Designing a minibinder against a WGR domain-containing protein

How does a small helical protein grip a surface crowded with lysine and arginine? These side chains end in positive charges but have long hydrocarbon stems, and here they lie among aromatic and small polar residues, so each binder position poses a choice between charge pairing, hydrogen bonding and nonpolar packing.

Target sequence: METESGKTYYYELSDEKSNKFWQIIVSGNSFTTTYCRIGTDGRSTTKDWKDNAEAIKKADSQIKSKEKKGYILKKVD

Starting binder: SLEYRIMRRTVRFLRRRVRRAIKRGASESALEMLIRIIDDFIDVVQPANISGEDNLDDLIDDLMDLLDYLYYRIKKKRKARNQ

Folding the sequences together gives this model.
């Protein structure tokens, strides 16, 4: 699935030894990722890219990496 | 980059410190201190405008894995005490 600008994609990795989330949103030429343990507000990082298309491409790449680690999509806003 | 390599080396050091603390039977208080140290270091790694060429997400994932492990070990210590 290709990432849409303006929507937040929220992923969780929760099992016997893991209890964390990661989320990403593309806004304009940037994306913002948030990491945290489930139940806390999290910490955010914003990265700037050349244009919107590149930000989407880079966001898709990070999503694929998280899915390979076992993160499961729980919500799209 | 040199900054990335220093951060990666720091993650390896923190992993070693966690492993040693567990092997030596460190107290809940000591493990909670390691959690705070790792948490503080995540704030160092996760600045708002980081260049996109570094693999920063992998370092943050590694640090979060150490936090998961520490919380898991504390949970086990509490369970053993409360049986």

All structures and binding outcomes here are predictions from a modeled interface, not measurements. Each candidate is compared with its parent, the best design so far. Mutations are always in the binder, which meets the target mainly through helices 2 and 3.

1. What does Ala48Lys + Asp57Leu do, when Ala48 in helix 2 has no steady contact and Asp57 in helix 3 hydrogen-bonds to target Tyr35 and Gln62? The pair is predicted to be harmless, but no better, and is not kept. Lys48 finds no partner, while Leu57 packs against target Phe31, Thr45 and Gln62, perhaps making up for the lost hydrogen bonds.

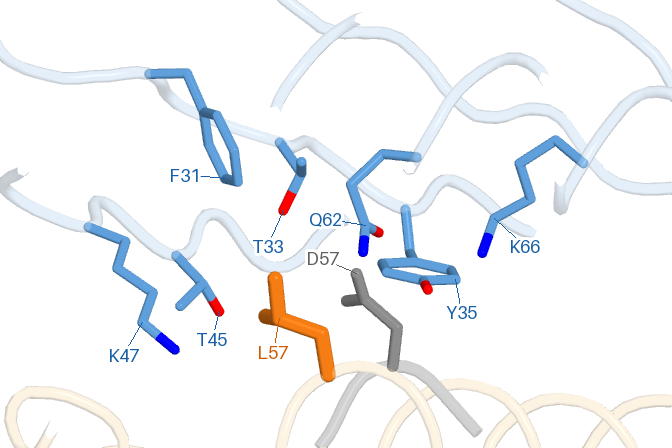
Asp57Leu near target Phe31, Tyr35, Thr45 and Gln62, with the old side chain gray, the new one orange and target residues blue. Each close-up shows one of several predicted models, with close polar atoms joined by dashes; the description keeps to bonds found in a majority of the models.

2. Asn49 in helix 2 only grazes target Thr46 and Asp48, so how does Asn49Asp fare? The calculation is indifferent, and the parent stays. Asp49 makes no lasting contact, which probably leaves its charge little to do.

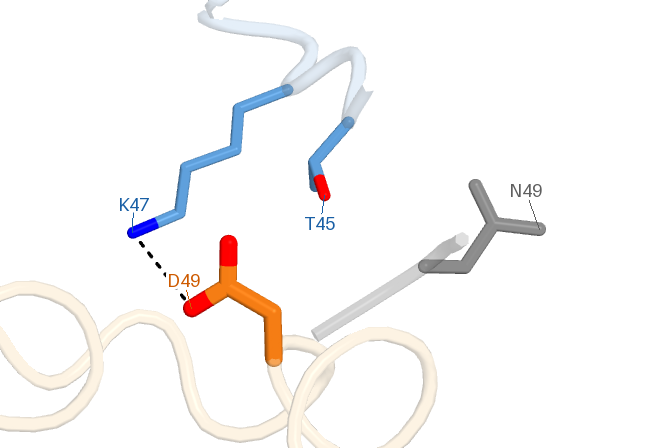
Asn49Asp with target Thr45 and Lys47, the old binder overlaid on the new pose.

3. What follows from Asp39Glu, which lengthens a helix 2 residue that forms a salt bridge and a backbone hydrogen bond with target Arg43? The score is essentially level, so Asp39 remains. Glu39 hardly reaches the arginine, suggesting that those bonds contribute little.

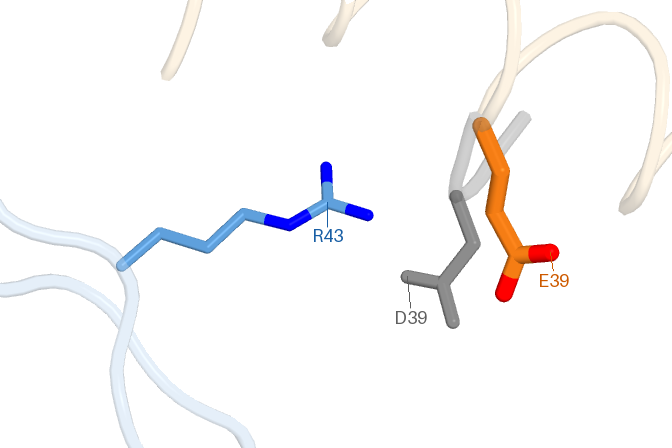
Asp39Glu beside target Arg43.

4. How does Asp39Tyr + Met64Phe compare, given that Asp39 pairs with target Arg43 and Met64 in helix 3 rests on target Lys20 and Arg37? It is strongly favored by the calculation and becomes the parent. Tyr39 packs on Arg43, Phe64 lies against target Tyr35, Cys36 and Arg37, and binder Asp65 gains a salt bridge to target Lys69. Aromatic rings plausibly suit the flat ends of the arginines, though neither mutation can be credited alone.

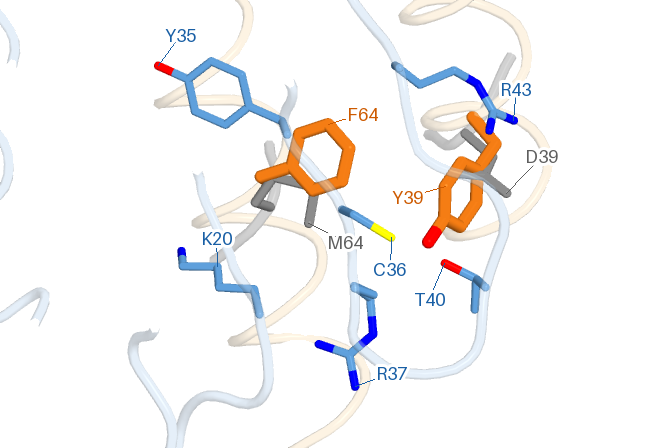
Asp39Tyr + Met64Phe with target Lys20, Tyr35, Cys36, Arg37 and Arg43.

5. Ile50 in helix 2 just brushes target Lys47; what is the effect of Ile50Val? It is predicted to be helpful and is carried forward. Val50 lightly touches target Thr45, Thr46 and Lys47, and binder Asn49 gains a hydrogen bond to Lys47, while Asp57 and Asp61 lose some contacts. The smaller residue may let this region settle differently, but the contacts give no clear explanation.

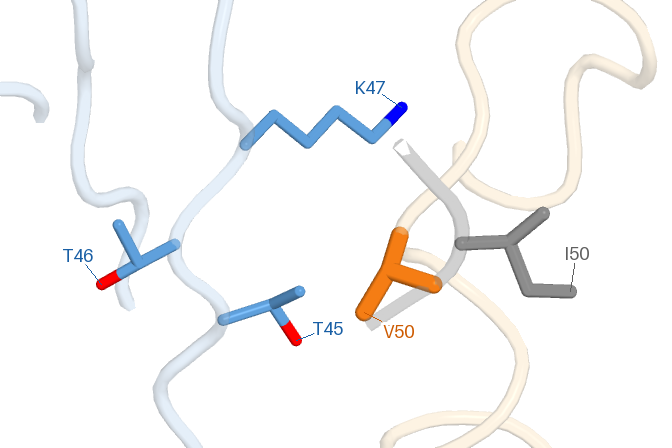
Ile50Val with target Thr45, Thr46 and Lys47.

6. Now that Asn49 hydrogen-bonds to target Lys47, what does Asn49Asp do? This candidate is inferior by the score and is dropped. Asp49 packs on target Thr45 and forms a salt bridge with Lys47, but binder Asp57 loses its own bridge to that lysine and pairs with target Lys66. The two acids may compete, so a mutation's effect can depend on its parent.

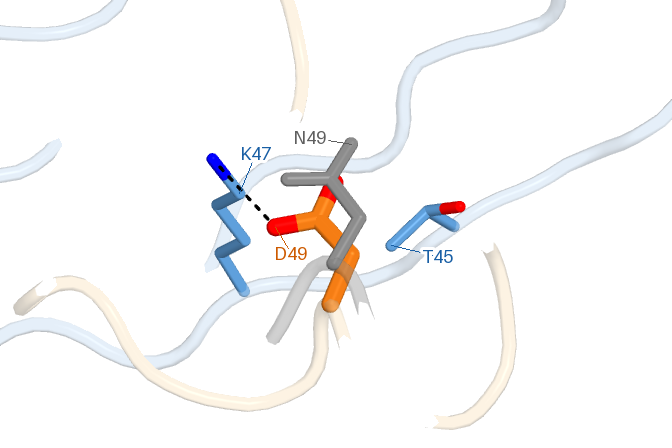
Asn49Asp beside target Thr45 and Lys47.

7. What happens with Asp61Asn, where Asp61 in helix 3 forms a salt bridge with target Lys66 and packs on Lys69? The calculation strongly disfavors it, and Asp61 stays. The binder shifts, placing Asn61 by target Lys20 and Arg37 and breaking bonds to target Thr45 and Lys47. The negative charge probably helps hold the helix in register.

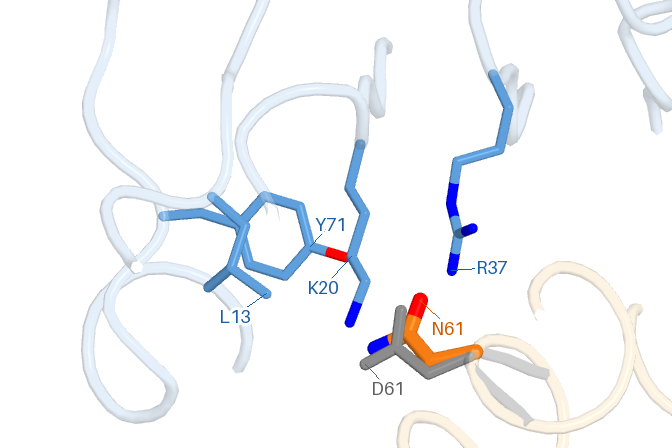
Asp61Asn with target Leu13, Lys20, Arg37 and Tyr71, the old binder overlaid on the new pose.

8. How does Ser29Arg fare at a helix 2 position with no steady target contact? It is predicted to be neutral and is not adopted. Arg29 also touches nothing on the target, apparently lying too far away to matter.

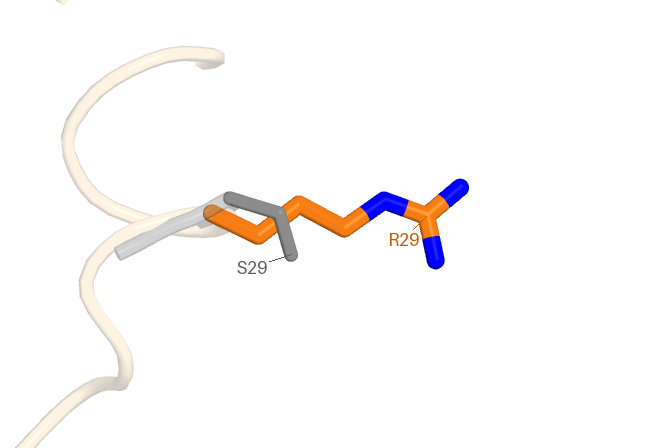
Ser29Arg, with no target residue near enough to draw.

9. Gln46 in helix 2 hydrogen-bonds to target Arg43 and Thr45, and Phe64 packs on target Tyr35 and Cys36; what does Gln46Tyr + Phe64Gln bring? The pair is far inferior by the score and is discarded. The model cannot place the binder reliably. Crowding at 46 or lost ring packing at 64 could each be responsible.

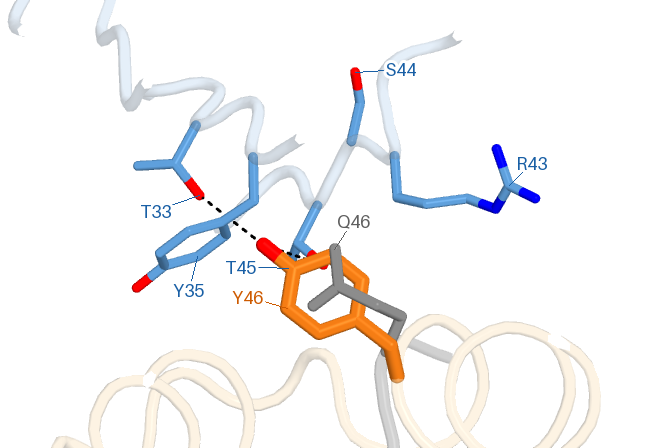
Gln46Tyr, one of the two mutations, with target Tyr35, Arg43, Ser44 and Thr45.

10. What about Gln46Ile, which removes the amide from the residue bonded to target Arg43 and Thr45? Predicted to be very helpful, it gives the new parent. Ile46 packs on both residues and keeps the backbone hydrogen bond to Thr45. Binder Asn49 now bonds to Thr45, and Asn49 and Gly52 make backbone hydrogen bonds with target Lys47, though Asp57 loses its bridge there. A compact nonpolar side chain likely seats the helix better against this strand.

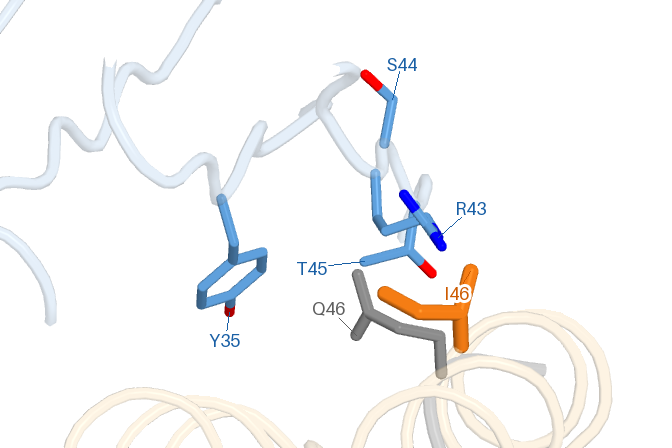
Gln46Ile with target Tyr35, Arg43, Ser44 and Thr45.

11. Phe64 covers target Tyr35, Cys36 and Arg37, so how does Phe64Trp compare? It is heavily disfavored by the calculation, and Phe64 is retained. Trp64 touches target Arg43 in place of Arg37, and binder Ile46 loses its backbone bond to target Thr45. The larger ring seems to disturb the neighboring fit.

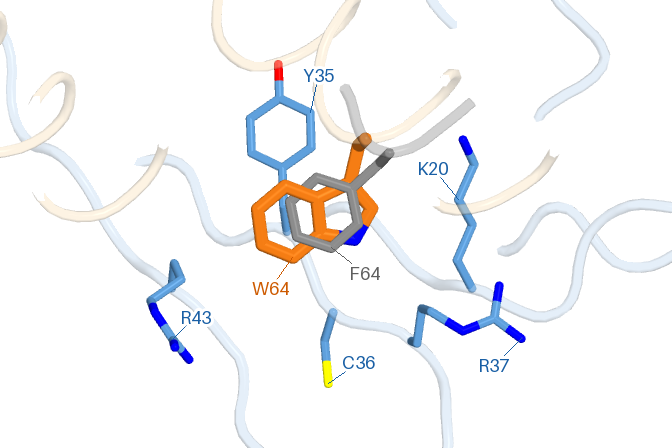
Phe64Trp with target Tyr35, Cys36, Arg37 and Arg43.

12. What does Leu67Gln do where Leu67 in helix 3 leans on target Arg37? It is predicted to be very harmful and is rejected. No dependable binding pose emerges. Leucine may be needed to cover the arginine's stem or to support the binder's own helix packing.

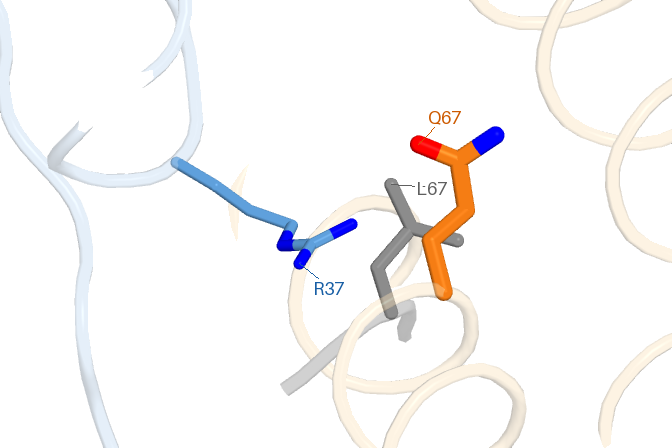
Leu67Gln beside target Arg37.

13. How does Phe64Lys fare in place of the ring lying on target Tyr35, Cys36 and Arg37? By the score it is far inferior, so the parent stands. The modeled complex has no well-defined arrangement. Lysine gives up aromatic packing and would put a positive charge near Arg37, both plausible costs.

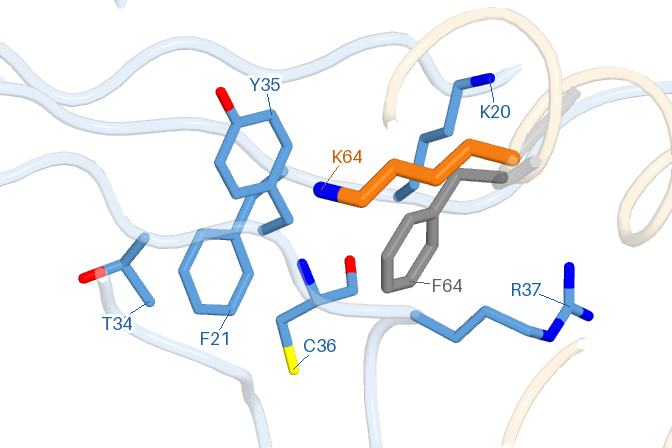
Phe64Lys overlaid on the parent's pose, with target Lys20, Tyr35, Cys36 and Arg37.

14. Tyr72 in helix 3 packs against target Glu16 and Lys17; what follows from Tyr72Glu? The calculation disfavors it, and Tyr72 is kept. Glu72 makes only glancing contact with either residue. Lost ring surface and repulsion from Glu16 may outweigh any attraction to Lys17.

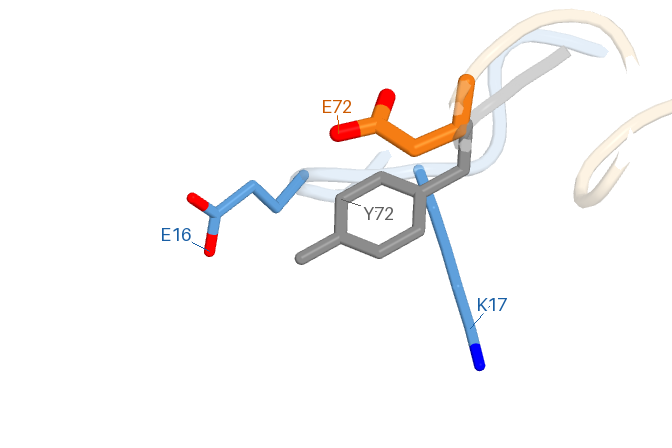
Tyr72Glu with target Glu16 and Lys17.

15. What is the effect of Asp57Tyr, now that Asp57 hydrogen-bonds to target Tyr35 and Gln62 and pairs with Lys66? It is predicted to be harmful and is set aside. Tyr57 packs on target Phe31, Lys47 and Gln62, while binder loop residues Asp54 and Asn55 lose hydrogen bonds to Lys47 and Gln62. Since leucine was tolerated in an earlier pair, bulk may matter more than lost charge, although the parents differ.

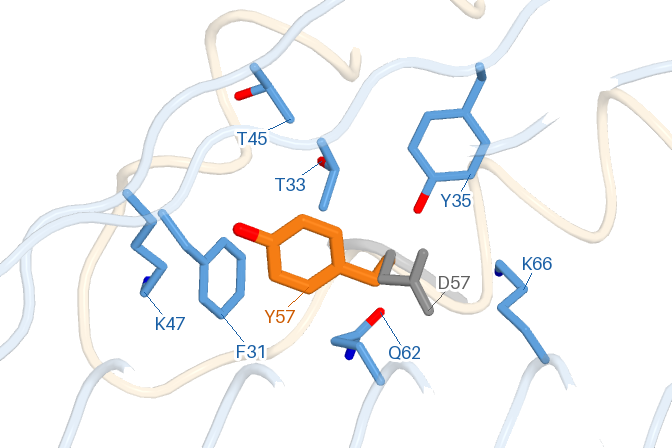
Asp57Tyr with target Phe31, Tyr35, Lys47, Gln62 and Lys66.

16. How does Tyr39His compare, given that Tyr39 rests on target Arg43? It is strongly disfavored by the calculation and is not kept. His39 has no steady contact, and binder Ile46 and Asp68 lose contacts with target Thr45 and Asn19. The smaller, more polar ring probably cannot replace tyrosine's packing.

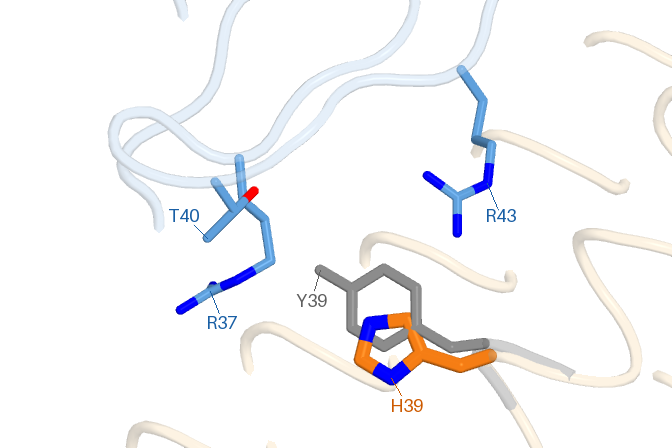
Tyr39His with target Arg37, Thr40 and Arg43.

The best design is candidate 10, carrying Asp39Tyr + Gln46Ile + Ile50Val + Met64Phe. It is far superior to the start by the score, and its interface is modeled with confidence.

Final binder: SLEYRIMRRTVRFLRRRVRRAIKRGASESALEMLIRIIYDFIDVVIPANVSGEDNLDDLIDDLFDLLDYLYYRIKKKRKARNQ

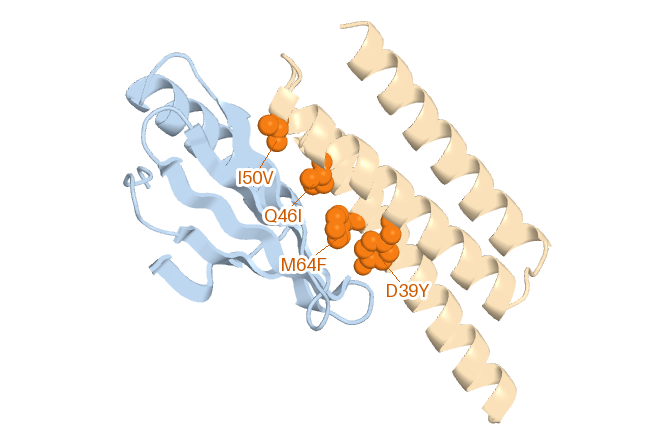
The final complex, with the target pale blue, the binder pale orange and the side chains that differ from the start as orange spheres.

For this target, the predictions favor nonpolar packing on the strands, flanked by acids that meet the basic residues. On binder helix 2, that means tyrosine at 39 and isoleucine at 46 against target Arg43 and Thr45, with neutral asparagine at 49 and valine at 50. On helix 3, it means phenylalanine at 64 and leucine at 67 over the target's Tyr35–Arg37 stretch, tyrosine at 72 by target Glu16 and Lys17, and aspartate at 61 facing target Lys66 and Lys69. Binder Asp43, Asp65 and Asp68 add modeled salt bridges, and Tyr71 packs on target Arg37, though none was tested by mutation.

The predictions argue against oversized rings at 57 or 64, lysine at 64, glutamine at 67, histidine at 39 and removing the charge at 61. They also give no support to adding acids at 49 or 72 simply because a target lysine is near.